# Designing a nanobody against UDP-glucose 6-dehydrogenase

The target, bacterial UDP-glucose 6-dehydrogenase: MNDFQAARFVRNMVSAMFNTVAGKKIAVFGFAFKADTGDTRESPAIAVCNRLLEERAKLAIHDPQALRNAELELAAAPAGAVEFCDCPYEAAAGAHAIALMTDWQSFQGLDFERIFASMEKPAFLFDGRNIFDHEKLFEIGFNVYPIGKSARTHFQH

The starting nanobody, numbered sequentially along its chain: QVQLVESGGGLVQAGGSLKVSCAASGRTFSKYHMAWFRQAPGKEREFVSGITARGGILYADSVKGRFTISRDNTKNTVSLQMDSLKPEDTAVYYCAAIDYRYVNLYSPDALDYWGQGTQVTVSS

Structure prediction before any mutation:
């Protein structure tokens, strides 16, 4: 995801979430450049997270391997604006949205009924890598925004 | 809550070496990011080095290559090995900590817990 695509991704998130993410918790699933590495160099998550922070979102970041490097990448973030979570369920609890940034296979096996139950409603899921079963997530109750595809939502307008 | 106590300060000749240490007590040490700050007379407290709970390391540009930060979670200590010391390194060195869920280690205002400091004096 280049810088233009990261800006578009965040603009779509803001628009979908009723034109503001300010003060809202957003769970970020994945921070590594790609799955099976802790490397964050040129990761799309850097640009997406920085743009969400410019929009005054609160971030909860989970990645199976890259949290050490993610802390270094975001070390200048405003105090209290970013939380780093060892557990994806902790990251998602109380969140208004999930943004998937890295296609870790382990994310496909998560208990999304449990996650949905813990989130603020309406709950949003922005699939930046198109790795999830979007029909199943919709049936659970998520408003699902796959990158480059039509959204599936439970609300009009 | 955590309590921090620095030690190891002293007088050293320019070009010499010194190691300062910070002992932590109280809540789980491994759940804190740790940082060293310093304050020279008449100046504001400035960031020197940090080490995150996950082991990520940060240095101020003025000390890169000369200072080495480390932590020992079994002894609840963070240490700063200071080599090639210069008179400009003369300051009170403070150990500071923040809960590992937060990320900013650069601003003194972001750190929740502070030690009382240890004096390092580098003579020319």
């Amino acid at each position: 995801m280049n810088d233009f695509q990261a800006a578009r991704f965040v603009r779509n998130m803001v628009s979908a979430m009723f034109n503001t993410v300010a003060g809202k918790k957003i769970a970020v699933f994945g921070f590594a450049f790609k799955a099976d590495t802790g490397d964050t160099r040129e990761s799309p998550a850097i640009a997406v997270c920085n743009r969400l922070l410019e929009e005054r979102a609160k971030l909860a970041i989970h990645d199976p391997q890259a949290l050490r490097n993610a802390e270094l990448e975001l070390a200048a973030a405003p105090a209290g604006a970013v939380e780093f979570c060892d557990c994806p369920y902790e990251a998602a609890a109380g969140a208004h949205a999930i943004a998937l940034m890295t296609d870790w296979q382990s994310f496909q096996g998560l208990d999304f009924e449990r996650i949905f139950a813990s989130m603020e409603k309406p709950a949003f899921l922005f699939d930046g890598r198109n790795i999830f079963d979007h029909e199943k997530l919709f049936e659970i109750g998520f408003n699902v925004y796959p990158i480059g595809k039509s959204a599936r939502t439970h609300f009009q307008h | 809550q955590v309590q921090l106590v620095e030690s190891g300060g002293g007088l050293v000749q320019a070009g010499g070496s010194l190691k300062v240490s910070c002992a932590a007590s109280g809540r789980t040490f491994s759940k804190y990011h740790m940082a060293w700050f310093r304050q020279a007379p008449g100046k504001e407290r400035e960031f020197v080095s940090g080490i995150t709970a996950r082991g990520g390391i940060l240095y101020a540009d003025s000390v890169k290559g000369r200072f080495t930060i480390s932590r020992d979670n079994t002894k609840n200590t963070v240490s700063l090995q200071m080599d090639s010391l210069k008179p400009e390194d003369t300051a009170v060195y403070y150990c500071a900590a923040i809960d590992y869920r937060y990320v900013n280690l650069y601003s003194p205002d972001a750190l929740d817990y502070w030690g009382q400091g240890t004096q390092v004096t580098v003579s020319s």

All structures and binding effects here are predictions, not measurements, and may be mistaken.

## 1. Val103→Ala/Ala110→Ser

Problem: What does Val103→Ala/Ala110→Ser, in the binder's CDR3, do to the starting design?

Solution: The mutant outperforms it in silico and becomes the template. Val103 lies against the target's Glu71, Leu74 and Phe84; alanine keeps only Phe84. Position 110 grazes target Ala79 either way. Elsewhere, binder His33 gains target Glu71 and binder Tyr106 gains target Ala76, while binder Tyr102 leaves target Gly80. A smaller residue may let the loop resettle, but neither edit is tested alone.

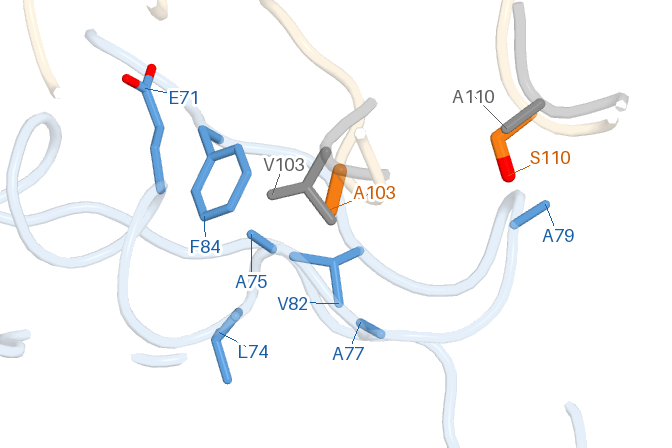
Val103→Ala/Ala110→Ser near target Glu71, Leu74, Ala79 and Phe84, with old side chains gray, new ones orange and target residues blue. In every panel, a dashed line is a polar contact in that particular model; a bond that most other predictions lack is treated as absent in the text.

## 2. Asn104→Lys

Problem: How does Asn104→Lys fare in CDR3?

Solution: It is expected to be a much weaker binder than the template. Asn104 rests on target Ala77 and hydrogen-bonds to the backbone of Ala75 and Ala77. With lysine, no reliable binding mode emerges. A long, charged side chain probably fits poorly against this alanine-rich loop.

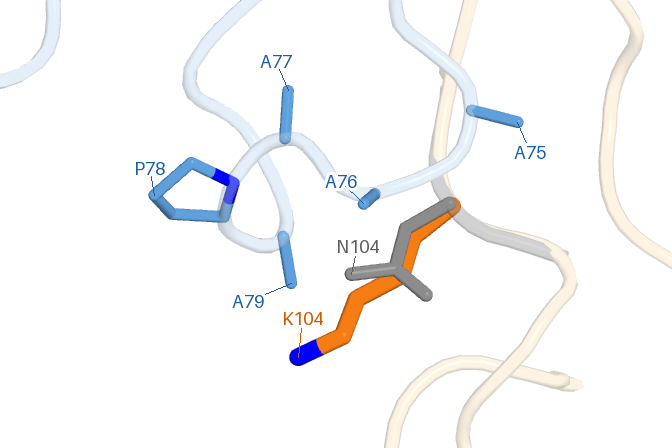
Asn104→Lys beside the target loop from Ala75 to Ala79.

## 3. Arg101→Phe/Tyr106→Thr

Problem: What follows from Arg101→Phe/Tyr106→Thr, both in CDR3?

Solution: The pair scores below the template. Arg101 makes a backbone hydrogen bond with target Phe84, and Tyr106 covers target Ala75 and Ala76. The mutant's placement is uncertain. Losing a positive charge near an acidic surface could matter, as could losing the ring's broad contact.

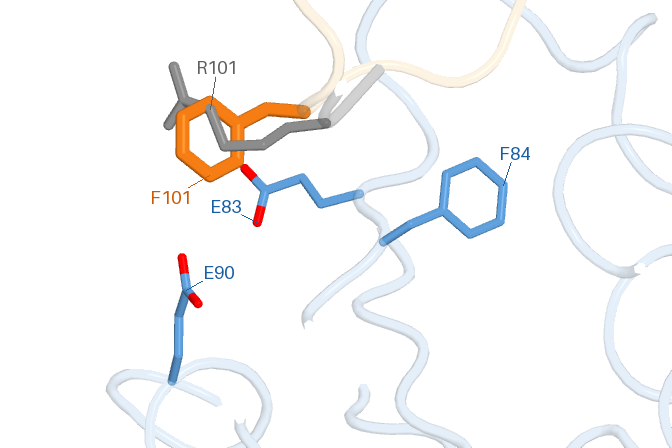
Arg101→Phe with target Glu83, Phe84 and Glu90.

## 4. Tyr100→Glu

Problem: Does Tyr100→Glu in CDR3 help or hurt?

Solution: It is computed to be strongly unfavorable. Tyr100 only brushes target Glu71, Phe84 and Asp86, yet the mutant has no dependable pose. Glutamate may be repelled by the two acids, or the ring may support the binder's loop.

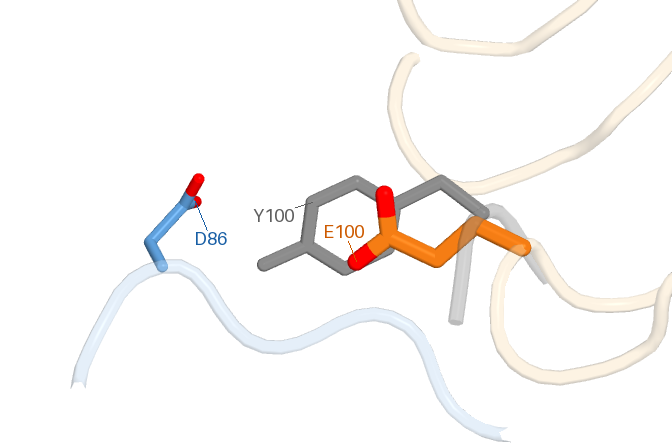
Tyr100→Glu near target Asp86.

## 5. Ala103→Ile/Asn104→Tyr

Problem: How does CDR3 respond to Ala103→Ile/Asn104→Tyr?

Solution: This mutant underperforms the template in silico. Ala103 touches target Phe84 and Asn104 bonds to the target's backbone, but their replacements cannot be placed with confidence. Crowding is plausible, though either edit could be responsible.

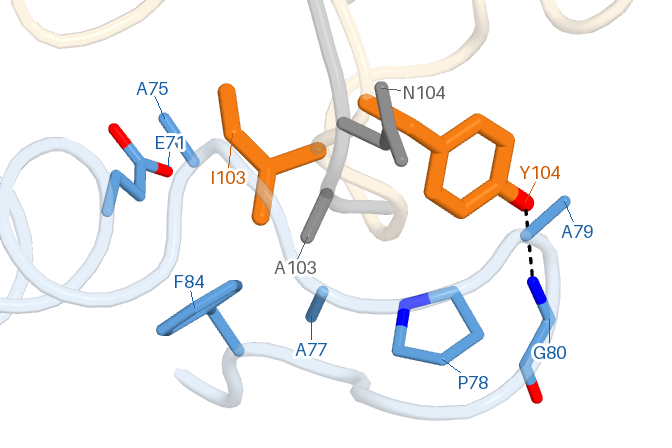
Ala103→Ile/Asn104→Tyr near target Glu71, Ala75, Ala77 and Phe84.

## 6. Leu105→Gln

Problem: What is the effect of Leu105→Gln in CDR3?

Solution: It scores far below the template. Leu105 meets the target through a backbone hydrogen bond to Ala75, which glutamine could also make, so the contacts do not explain why the pose becomes uncertain. Leucine may help hold the loop's shape.

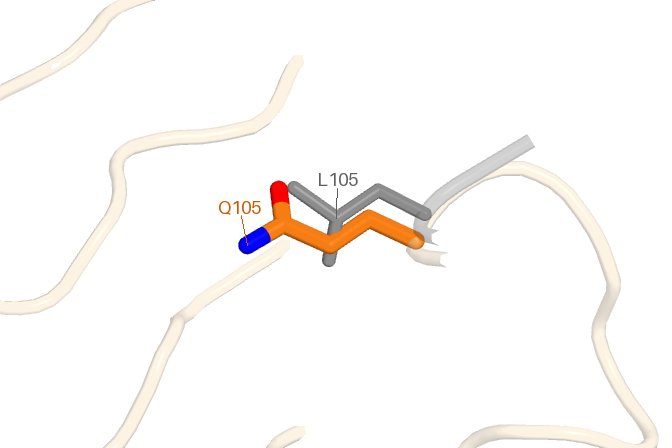
Leu105→Gln, with no target residue close enough to draw.

## 7. Arg54→Asn

Problem: Turning to CDR2, what does Arg54→Asn do?

Solution: The mutant is expected to be a far weaker binder. Arg54 lies along the target's helix at Leu67, Arg68 and Glu71, and forms salt bridges with Glu71 and Asp86. Short, neutral asparagine gives no trustworthy complex, presumably because it lacks both reach and charge.

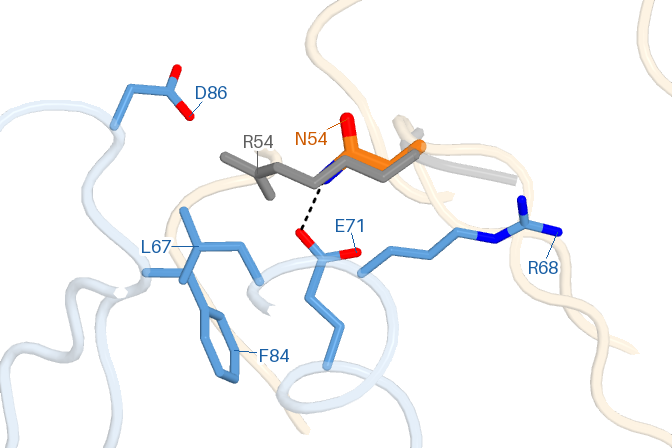
Arg54→Asn among target Leu67, Arg68, Glu71 and Asp86.

## 8. Arg54→Gln/Ser110→Phe

Problem: What about Arg54→Gln/Ser110→Phe, spanning CDR2 and CDR3?

Solution: The combination is computed to be highly unfavorable. Glutamine cannot form arginine's salt bridges, and phenylalanine adds bulk where serine just reaches target Ala79. The docking is unresolved, and this mutant alone cannot separate the two effects.

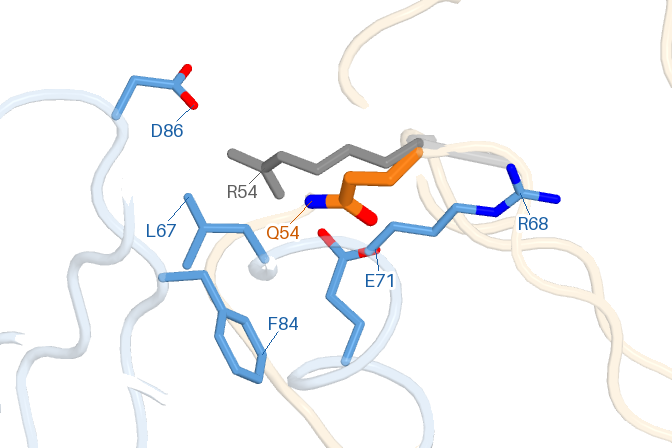
Arg54→Gln laid onto the template's pose, near target Arg68, Glu71 and Asp86.

## 9. Gly56→Tyr

Problem: How does Gly56→Tyr in CDR2 compare with the template?

Solution: It underperforms badly in silico. Gly56 skims target Arg68 and Leu72, and with tyrosine the binder finds no convincing position. There may be no room for a ring, or the turn may need glycine's backbone freedom.

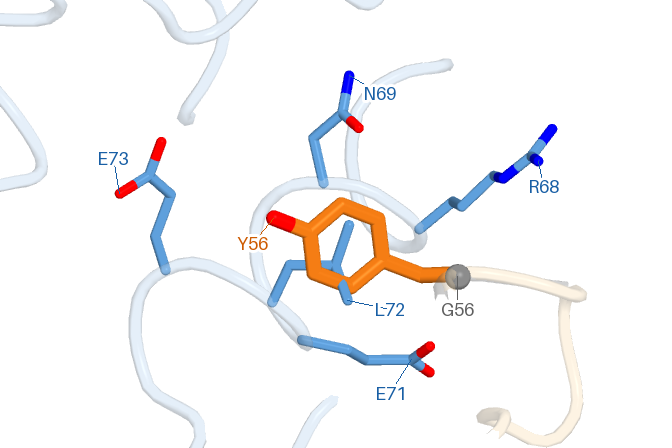
Gly56→Tyr laid onto the template's pose, near target Arg68, Asn69 and Leu72.

## 10. Gly56→Pro/Leu58→Gly

Problem: What happens to the design with Gly56→Pro/Leu58→Gly in CDR2?

Solution: It scores far below the template, and its pose is in doubt. Proline restricts the backbone beside the target's helix, while glycine removes Leu58's hydrophobic contact with target Leu72. Either could account for the drop.

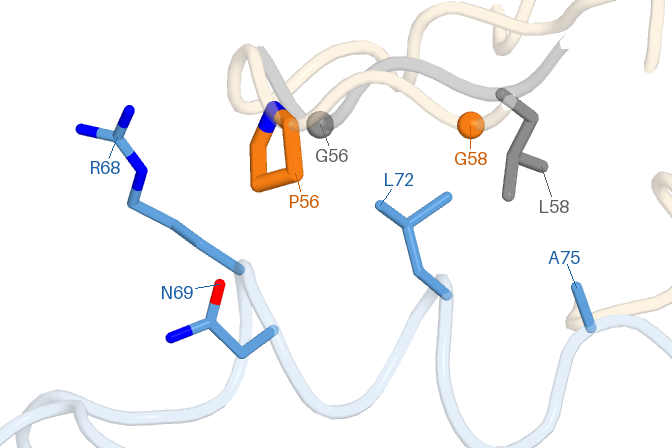
Gly56→Pro/Leu58→Gly facing target Arg68, Leu72 and Ala75.

## 11. Arg54→Gln

Problem: What does the binder's Arg54→Gln do by itself?

Solution: A much weaker binder is expected, again without a settled pose. This edit is therefore enough to explain mutant 8, and Ser110→Phe remains unjudged. A neutral amide apparently cannot replace the charge pairing with target Glu71 and Asp86.

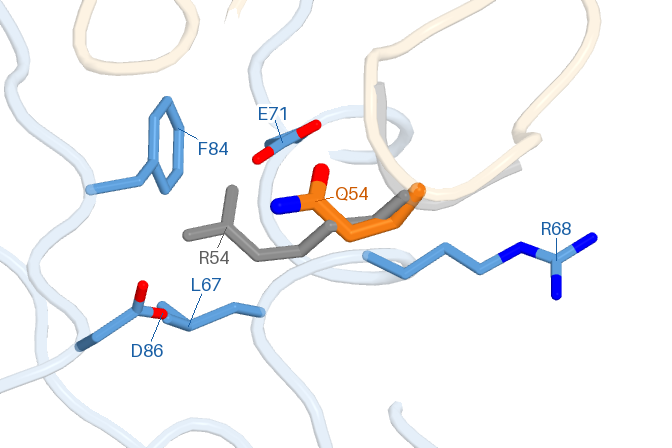
Arg54→Gln near target Leu67, Glu71 and Asp86.

## 12. Arg54→Phe/Asn104→Leu

Problem: How do the binder edits Arg54→Phe/Asn104→Leu fare together?

Solution: They underperform the template by a wide margin in silico. Hydrophobic groups replace both the salt-bridging arginine and the asparagine beside target Ala77, and no clear arrangement results. Both sites may be mismatched, but their shares are unknown.

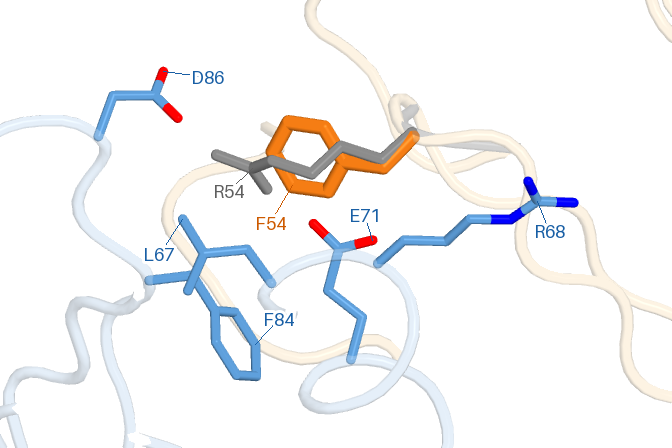
Arg54→Phe laid onto the template's pose, near target Leu67, Glu71 and Asp86.

## 13. Arg54→Ile

Problem: What comes of Arg54→Ile in CDR2?

Solution: The edit is computed to be very unfavorable, leaving the complex ill-defined. Isoleucine might pack against target Leu67 but offers nothing to Glu71 or Asp86. Polar and hydrophobic replacements alike point to a need for arginine's length and charge.

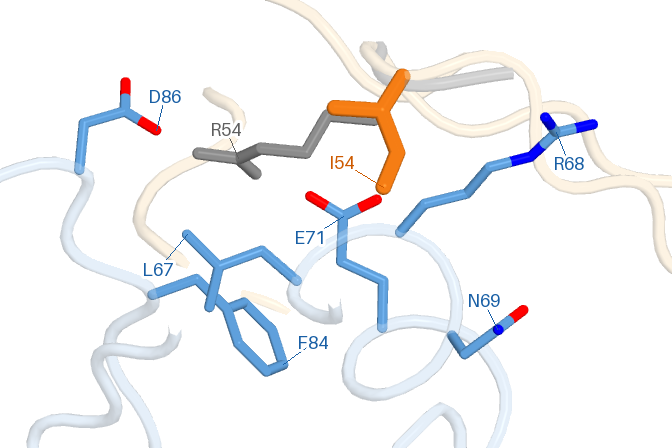
Arg54→Ile laid onto the template's pose, near target Leu67, Arg68, Glu71 and Asp86.

## 14. His33→Asn

Problem: In CDR1, what is the result of His33→Asn?

Solution: The mutant scores above the template and replaces it. His33 leans on target Glu71, whereas asparagine makes no steady target contact. Meanwhile binder Ala103 reaches target Glu71, and binder Arg101 meets target Glu83. Removing the ring may give CDR3 room to settle.

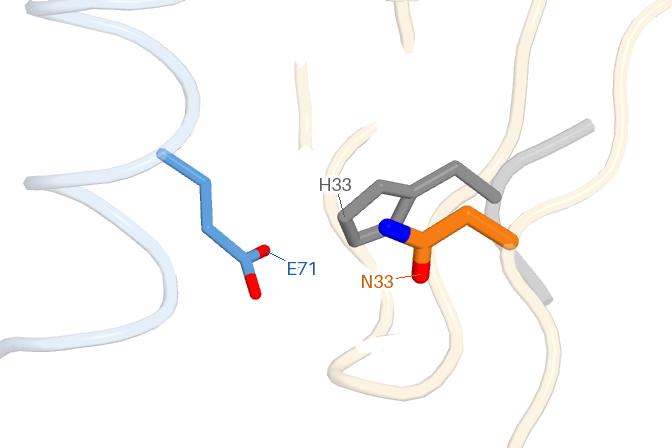
His33→Asn near target Glu71.

## 15. Asn104→Gly

Problem: What does Asn104→Gly do to this template's CDR3?

Solution: The mutant is expected to be a much stronger binder, and the edit is kept. The hydrogen bond to target Ala77's backbone disappears, and glycine only grazes target Leu74, Ala75 and Ala77. However, binder Ala103 trades its contact with target Glu71 for packing and a backbone hydrogen bond with target Val82. Binder Leu105 regains its backbone bond to target Ala75. Glycine probably lets the main chains fit together more closely, consistent with the poorer showing of mutants carrying lysine, tyrosine or leucine here.

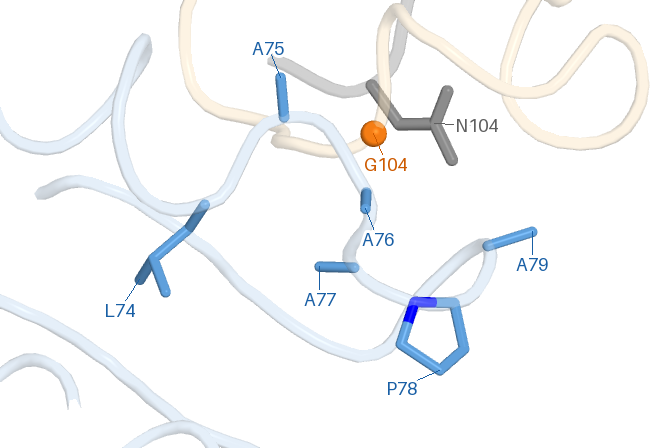
Asn104→Gly beside the target stretch from Leu74 to Ala79.

## What the target wants

The best design carries His33→Asn/Val103→Ala/Asn104→Gly/Ala110→Ser and far outperforms the start in silico, with a confidently modelled interface: QVQLVESGGGLVQAGGSLKVSCAASGRTFSKYNMAWFRQAPGKEREFVSGITARGGILYADSVKGRFTISRDNTKNTVSLQMDSLKPEDTAVYYCAAIDYRYAGLYSPDSLDYWGQGTQVTVSS

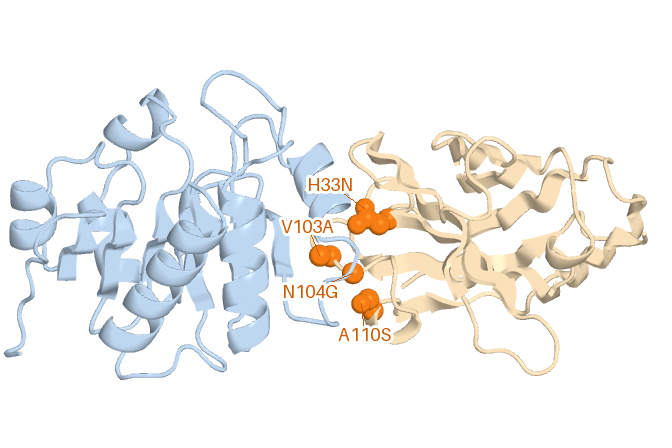
The final complex, with the target pale blue, the binder pale orange and side chains that differ from the start as orange spheres.

Along the target's helix, the predictions favor binder Arg54 bridging target Glu71 and Asp86. Binder Thr52 hydrogen-bonds to Glu71, Gly56 keeps the turn compact, and hydrophobic Leu58 covers target Leu72 and Ala75.

In CDR3, they favor close backbone pairing: binder Arg101 with target Phe84, Ala103 with target Val82, and both Leu105 and Tyr106 with target Ala75. Arg101 also forms salt bridges with target Glu83 and Glu90. Binder Tyr102 rests on target Glu83, Tyr106 on target Ala75 and Ala76, and Ser110 on target Ala79.

Smaller residues appear to suit binder positions 33 and 104, and probably 103, even at the cost of their own contacts. The predictions argue against replacing Arg54, adding bulk at 56 or 104, placing an acid at 100, or exchanging Leu105 for polar glutamine.